The starting design was a 90-residue helical minibinder, modelled against a GNAT family N-acetyltransferase from Croceicoccus.

Target sequence: MGSGTLFIRSENLFLRPAWPEDRANIDRAGVPAAHDPLRAAELAHPLIVTMPTIGQDRVAGTAGFIVRKGRWQPRIWLAPAFRHLGLFEEVEEAVLTLMAQLPDPSGPRTMPGVELQAA

Starting binder sequence: SSKSEEYVRQFDAIYDKYKDDPKALFEHAAELLKTAIAEQEADGGADPEAIADLKDALAIAELILENLDKITPKQFRRAIKDIREILANV

This is the structural model for those sequences.
């Protein structure tokens, strides 16, 4: 229900869902397969990271979540050009803020096929 | 590598000369990085991770040069610090 749109604005960055139109920009940024927000099968809530002051469509990095041992675990990647501007801590804080908004991946509705999510 | 001290000396000289001129600073830093990459790629014993780090450093210098008016003083300082550290660890 309406929760497919995660975004957050931080001091220097904007994190938003990846769209098919981002394909060329994702490729240009050199995003590794495990972090590719349009292709990585294990990556939940995939996001692109942009730095609006630098460029509107330039991919600065990617973010998202994997499930490890029943918990969300952040996955963050920054393009090489953006690793040395002091932005990683900012991305990490933004991603953790978004993670706090997510439902528990292994919450009380742990049995497959149980209609608790419908109720 | 045997050349990391030389690269750092060259970077420090660039910084001392151009610290008040970010365009010149990063233009010269980019040229030093290109030279370091070429030298390390030609060295059969060079660490591939050090070469990758040098290429990352060149990428930030080039981003800064493309966007000089959009880079904050804090971001300039972090880039300068990190480029020097990468050169020191070649």
């Amino acid at each position: 229900m309406g929760s497919g749109t995660l975004f957050i604005r931080s001091e220097n960055l904007f994190l938003r869902p990846a769209w098919p139109e981002d394909r060329a920009n994702i490729d240009r940024a050199g995003v590794p397969a495990a972090h590719d927000p349009l292709r990585a099968a294990e990556l939940a809530h995939p996001l692109i990271v942009t730095m609006p002051t630098i460029g509107q469509d330039r991919v600065a990095g990617t973010a998202g979540f994997i499930v490890r041992k029943g918990r969300w675990q952040p996955r963050i990647w920054l393009a090489p050009a953006f690793r040395h501007l002091g932005l990683f801590e900012e991305v990490e804080e933004a991603v953790l803020t978004l993670m706090a908004q997510l439902p528990d991946p292994s919450g009380p509705r742990t049995m497959p096929g149980v209609e608790l999510q419908a109720a | 590598s045997s050349k990391s001290e030389e690269y750092v000396r060259q970077f420090d000289a660039i910084y001392d000369k151009y610290k008040d001129d970010p365009k010149a600073l990063f233009e010269h830093a980019a040229e030093l990085l290109k030279t370091a990459i070429a030298e390390q790629e030609a060295d059969g014993g060079a660490d591939p991770e050090a070469i990758a780090d040098l290429k990352d450093a060149l990428a930030i210098a080039e981003l800064i040069l493309e966007n000089l008016d959009k880079i904050t003083p804090k971001q300039f300082r972090r880039a300068i610090k990190d480029i020097r550290e990468i050169l020191a660890n070649v």

The binder laid its third and fourth helices against the target stretch from Pro80 to Gly86. From helix 3, Asp56, Ala59, Ile60, Leu63 and Ile64 lined that stretch, while Glu66 formed a salt bridge with target Arg58. From helix 4, Gln75, Arg78, Ala79 and Asp82 gathered around the target loop carrying His84 and Leu85. Between the helices, binder Asn67 and Lys70 met target Ile54 and Thr53, respectively.

All structures and binding effects here are model predictions, and experiments might show something different. Each round altered the best design so far, called the template, and was judged against it.

The first round put phenylalanine in place of Asn67 and methionine in place of Gln75, and predicted affinity rose. Phe67 kept the contact with target Ile54 and added Arg58. Met75 still lay against target Leu85 but also reached Asn12 and Met51, although binder Ile60 lost touch with Leu85. Trading polar amides for hydrophobic side chains plausibly suited these largely nonpolar patches, but the round could not apportion the credit. Both changes entered the template.

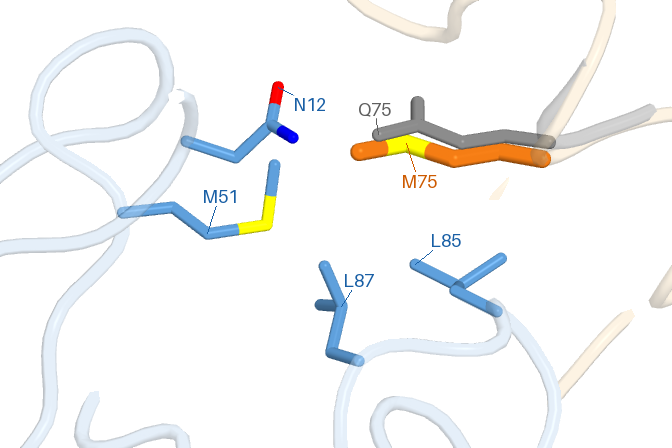
Methionine in place of Gln75, with the old side chain gray, the new one orange, and target Asn12, Met51, Leu85 and Leu87 blue. Each close-up shows one of several predicted models, with close polar atoms joined by dashes; the text goes by what most predictions agree on, which may be fewer bonds.

With glutamate in place of Ala59 and tryptophan in place of Phe67, the modelled interface deteriorated sharply. Glu59 made fuller contact with target Ala81, but Trp67 held only Ile54, giving up Arg58, and binder Lys70 slipped off Ile54. The larger ring may have fitted poorly, or a charge may have been unwelcome beside Ala81. Neither change was kept.

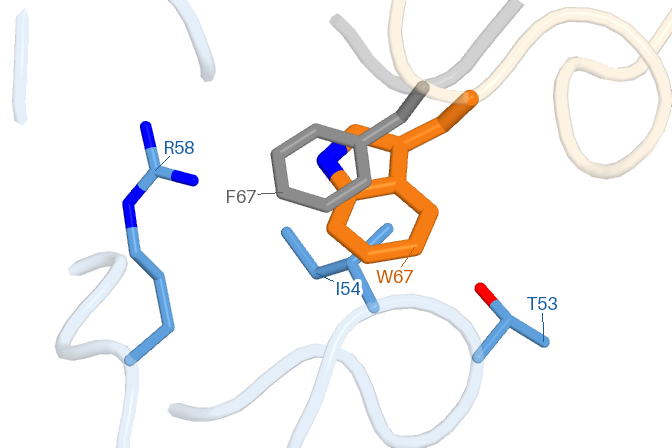
Tryptophan in place of Phe67, beside target Thr53, Ile54 and Arg58.

Glycine in place of Glu66, together with tryptophan in place of Arg78, was predicted to be very damaging. The salt bridge to target Arg58 disappeared, while Trp78 covered the same Leu85 and Gly86 as the arginine had. Binder Asp82 gained a hydrogen bond to the backbone of Leu85, but Met75 lost that leucine and Lys70 lost target Ile54. Glycine tends to loosen helices and tryptophan needs room, so either could have been responsible.

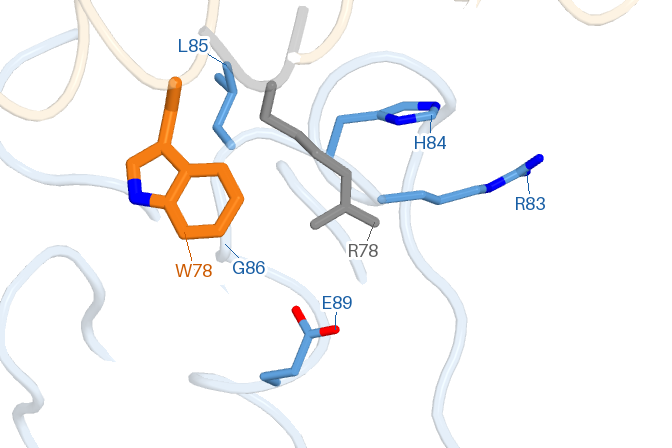
Tryptophan in place of Arg78, near target His84, Leu85 and Gly86.

Next came methionine in place of Asp56, and predicted affinity fell. The methionine kept the contact with target Pro80 and extended to His84, and binder Leu63 picked up target Leu85. These added contacts do not explain the decline, though a site near target Arg83 and His84 may prefer an acidic group. The template kept its aspartate.

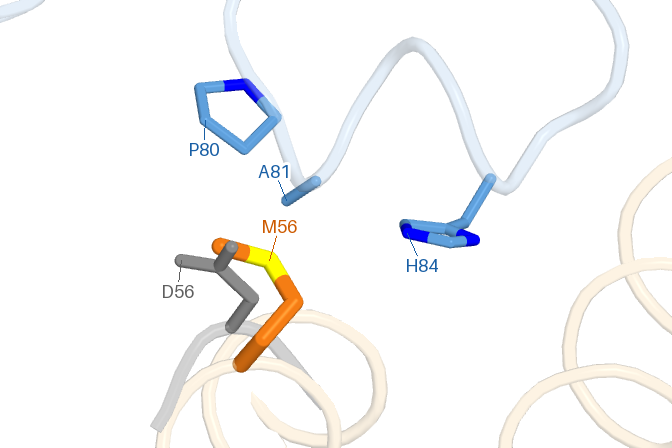
Methionine in place of Asp56, with target Pro80, Ala81 and His84.

Threonine in place of Phe67 was predicted to be harmful. The smaller residue in the binder's loop still touched target Ile54 but no longer reached Arg58. Since nothing else was changed, this suggested that the phenyl ring contributed something of its own, perhaps by covering more of the patch.

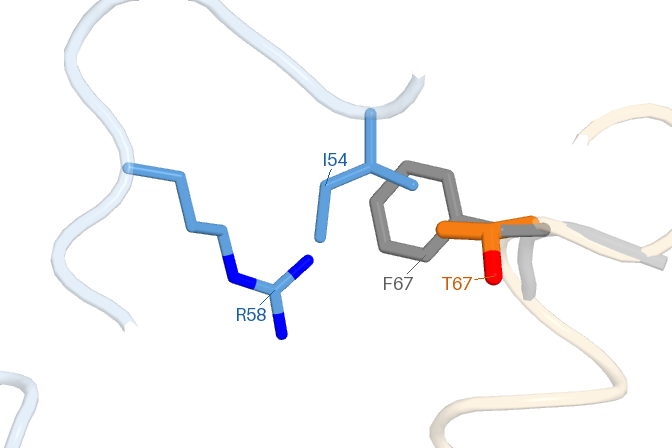
Threonine in place of Phe67, next to target Ile54 and Arg58.

When lysine was tried in place of Phe67, predicted affinity fell steeply. Lys67 rested on target Ile54 and even hydrogen-bonded to its backbone, but the Arg58 contact went, as did those of binder Leu63 with Ala81 and binder Lys70 with Ile54. A positive charge near Arg58 may have cost more than the hydrogen bond returned. Phe67 stayed.

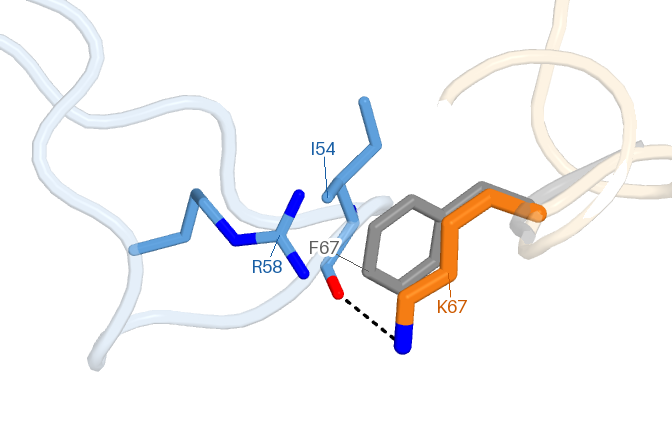
Lysine in place of Phe67, next to target Ile54 and Arg58.

Serine in place of Leu63 was predicted to be severely damaging. The leucine had sat against target Ala81 and Phe82, and without it the binder could no longer be placed reliably on the target. There were thus no new contacts to interpret, but a small polar side chain probably could not replace this hydrophobic support on helix 3.

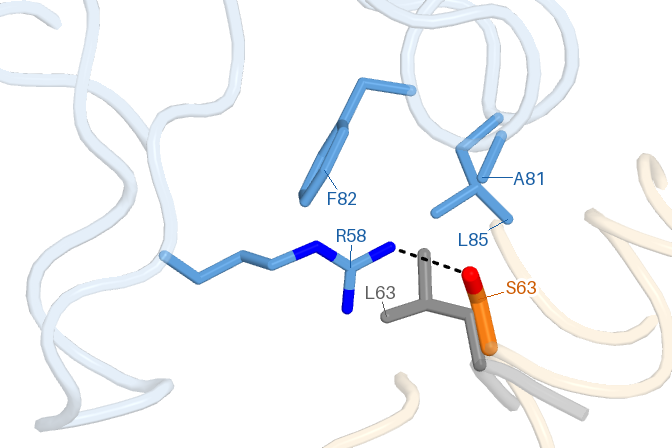
Serine in place of Leu63, among target Arg58, Ala81, Phe82 and Leu85.

The following round paired tyrosine in place of Glu66 with phenylalanine in place of Met75, and predicted affinity fell a long way. In the template, Glu66 had paired with target Arg58, and Met75 had nestled among Asn12, Met51 and Leu85. The variant gave no trustworthy binding arrangement. Either rigid ring might have been hard to accommodate, and both were dropped.

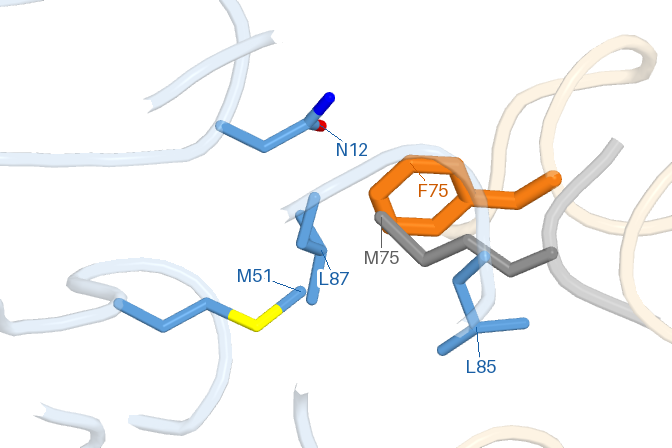
Phenylalanine in place of Met75, with target Asn12, Met51, Leu85 and Leu87.

With glutamate in place of Asp56, the modelled interface improved. Longer by one methylene group, the side chain stayed on target Pro80 while also reaching His84 and hydrogen-bonding to it. Methionine had reached that histidine too, without benefit, so the gain probably came from delivering a carboxylate there. Glu56 joined the template.

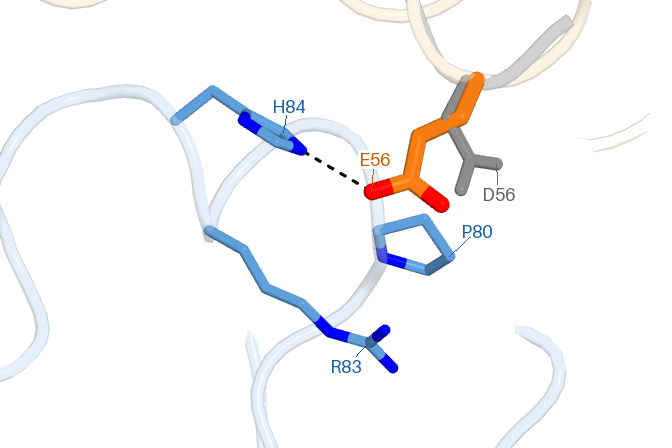
Glutamate in place of Asp56, beside target Pro80, Arg83 and His84.

Valine in place of Ile64 was predicted to be harmless, though it brought no gain. The shorter side chain only grazed target Leu85, while neighbouring binder Leu63 came into contact with that leucine, perhaps making up the difference. The template retained Ile64.

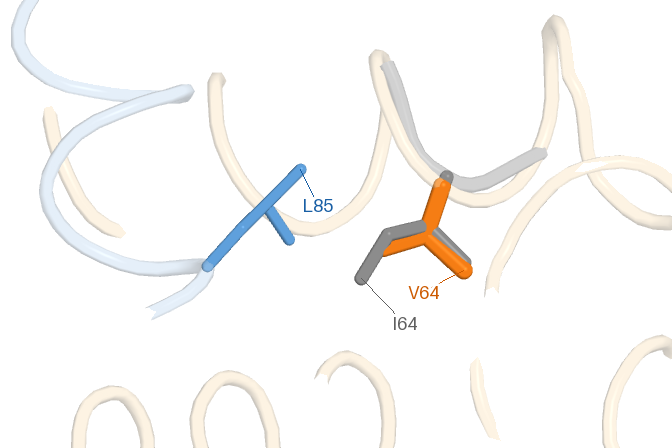
Valine in place of Ile64, near target Leu85.

Then came threonine in place of Ile60 and lysine in place of Arg78, and predicted affinity rose substantially. Where the isoleucine had simply leaned on target His84, Thr60 touched both His84 and Leu85 and hydrogen-bonded to the backbone of Ala81. Lys78 kept target Leu85 and Gly86 but gave up the arginine's contact with His84. Nearby, binder Glu56 gained a salt bridge with target Arg83, and Ala59 settled against Ala81. A compact hydroxyl-bearing residue may have seated helix 3 more snugly, though the lysine's share could not be separated. Both changes were carried forward.

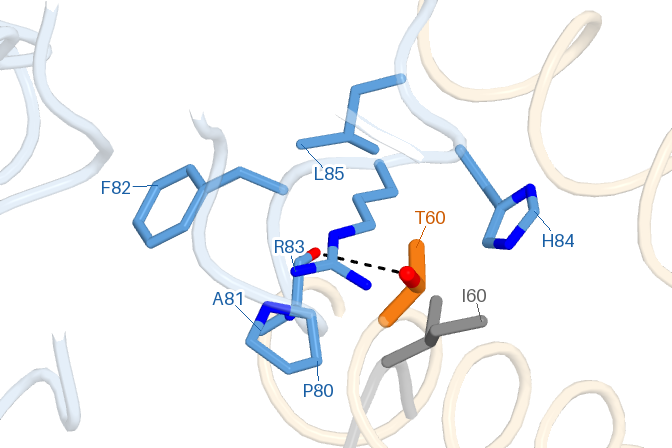
Threonine in place of Ile60, along the target stretch from Pro80 to Leu85.

Aspartate in place of Glu56, combined with isoleucine in place of Glu66, left predicted affinity about level. Asp56 kept the salt bridge to target Arg83 but lost His84, and Ile66 made no lasting contact where glutamate had paired with Arg58. New contacts may have compensated: binder Ala59 touched target Pro80, Thr60 hydrogen-bonded to that proline's backbone, and Leu63 reached Arg58. The Arg58 salt bridge therefore looked dispensable in this setting. The template was unchanged.

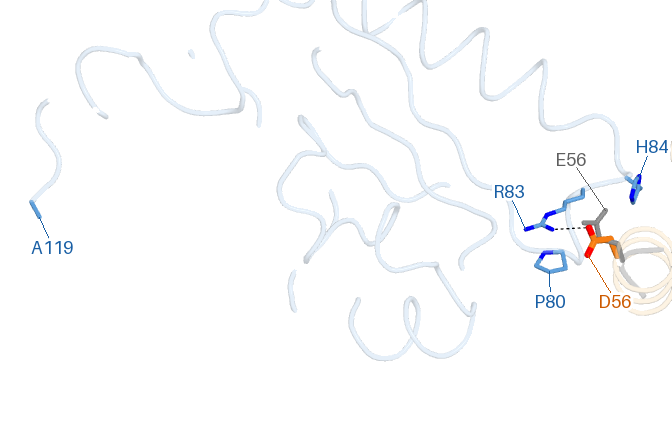
Aspartate in place of Glu56, with target Pro80, Arg83 and His84.

Leucine in place of both Met75 and Asp82 made the modelled interface deteriorate. Leu75 had the same target neighbours as the methionine. Binder Leu82 touched His84 and Leu85 but could not supply aspartate's hydrogen bond to the histidine. The backbone hydrogen bond between binder Ala79 and His84 also vanished, as did the contact of Lys78 with target Gly86. Losing the polar bonds to His84 is a plausible cause, apparently outweighing a new salt bridge from binder Lys74 to target Glu11, but neither leucine was tested alone.

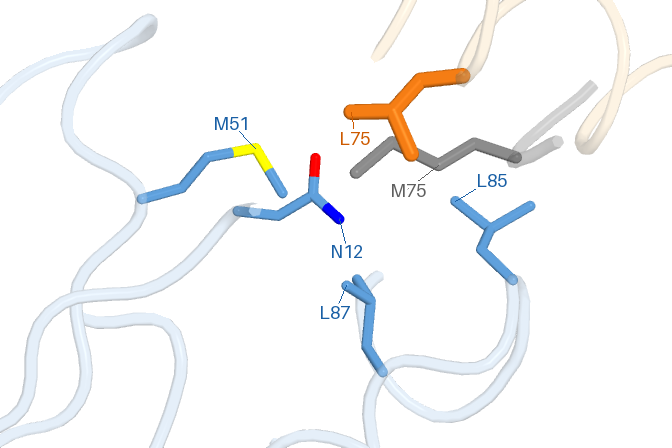
Leucine in place of Met75, among target Asn12, Met51, Leu85 and Leu87.

Histidine in place of Thr60 was predicted to be very harmful. It preserved the hydrogen bond to the backbone of target Ala81 and touched Ala81, His84 and Leu85, while binder Ile64 lost Leu85. The contacts alone hardly account for so large an effect. The bulkier ring may have crowded a spot that threonine fitted neatly, and Thr60 remained.

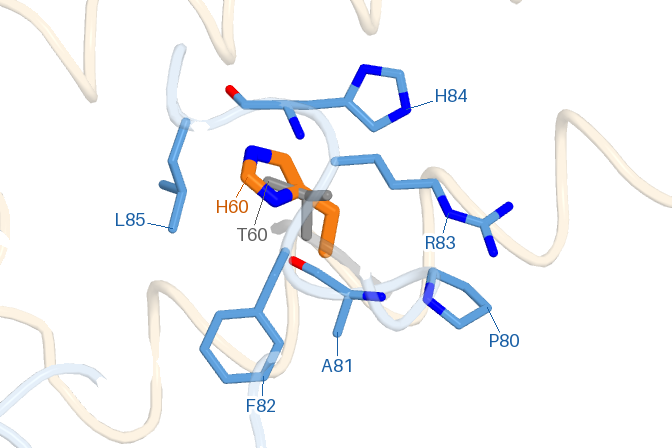
Histidine in place of Thr60, along target residues Pro80 to Leu85.

Serine in place of both Lys70 and Ala79 was predicted to be tolerated, with little difference either way. Ser70 lost target Ile54 but stayed on Thr53 and gained a hydrogen bond to its backbone. Ser79 kept the bond to target His84, which ran between backbones and so needed no particular side-chain group. The serines were not adopted.

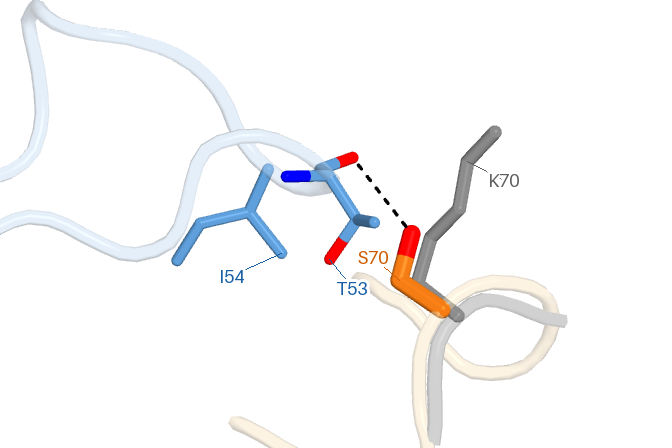
Serine in place of Lys70, beside target Thr53 and Ile54.

With leucine in place of Ala59 and arginine in place of binder Ile86, predicted affinity held roughly steady. Leu59 touched target Ala81 just as alanine had, and Arg86 on helix 4, like the isoleucine, only brushed His84. Neither found a new partner, and the template stood.

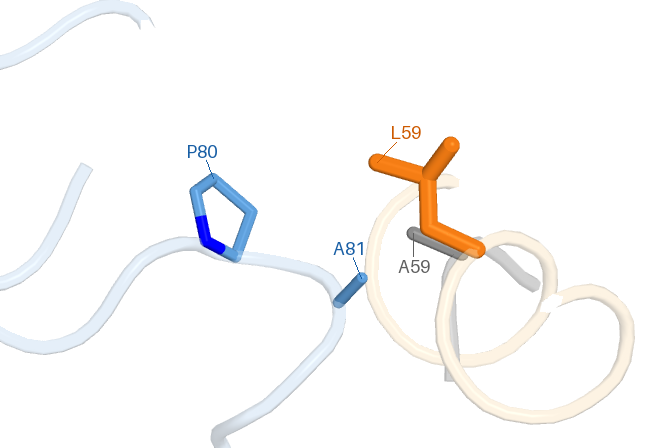
Leucine in place of Ala59, near target Pro80 and Ala81.

Leucine in place of Glu56, along with alanine in place of Leu63, was predicted to be damaging. Leu56 still lay against target Pro80 and Arg83 but lost the salt bridge to Arg83 and the hydrogen bond to His84. Ala63 held target Ala81 but fell short of Phe82. Elsewhere, binder Ala59 shifted from Ala81 to Pro80, Thr60 bonded to the Pro80 backbone, and Phe67 regained a contact with Arg58. Both the missing charge and the smaller hydrophobic side chain could have mattered, in keeping with earlier single changes at these positions. Neither change was kept.

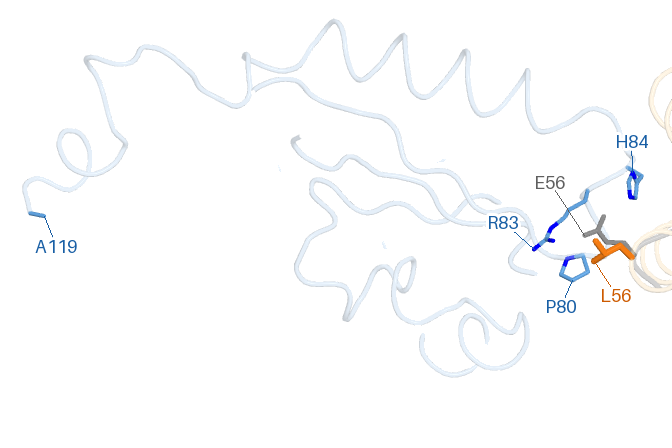
Leucine in place of Glu56, with target Pro80, Arg83 and His84.

The best design overall was the template from the eleventh round, which differed from the start by Glu56, Thr60, Phe67, Met75 and Lys78. Its interface was modelled with confidence and was greatly improved over the starting one.

Final binder sequence: SSKSEEYVRQFDAIYDKYKDDPKALFEHAAELLKTAIAEQEADGGADPEAIADLKEALATAELILEFLDKITPKMFRKAIKDIREILANV

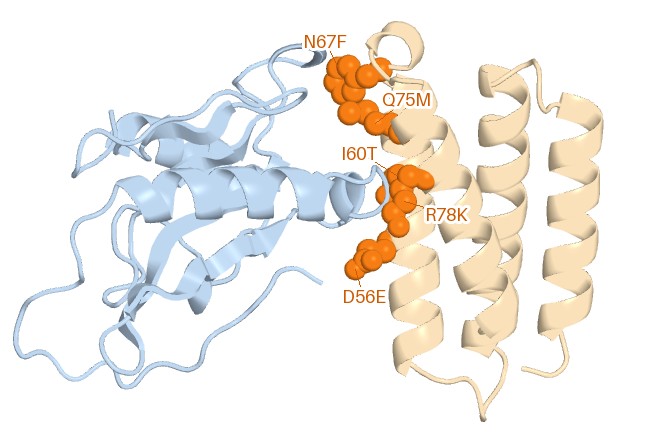
The whole final complex, with the target pale blue, the binder pale orange, and side chains that differ from the start shown as orange spheres.

Taken together, the predictions favor a binder that holds the target's Pro80 to Gly86 stretch with both polar bonds and hydrophobic contact. On the polar side, they favor an acid at binder position 56 facing Arg83 and His84, with glutamate able to reach both. They also favor a compact threonine at 60 bonding to the Ala81 backbone, accompanied by lysine at 78. On helix 4, aspartate at 82 and the backbone at 79 appear worth preserving for their hydrogen bonds to His84.

On the hydrophobic side, the preferred binder residues are leucine at 63 against target Ala81 and Phe82, phenylalanine at 67 on Ile54 and, less certainly, methionine at 75 beside Met51 and Leu85. Positions 59, 64, 70 and 86 allow some variation, as can 66. The predictions argue against shrinking Leu63, making position 56 nonpolar, putting histidine at 60, or replacing Phe67 with threonine or lysine. From paired changes alone, they also advise caution with glycine or tyrosine at 66, tryptophan at 67 or 78, and phenylalanine at 75.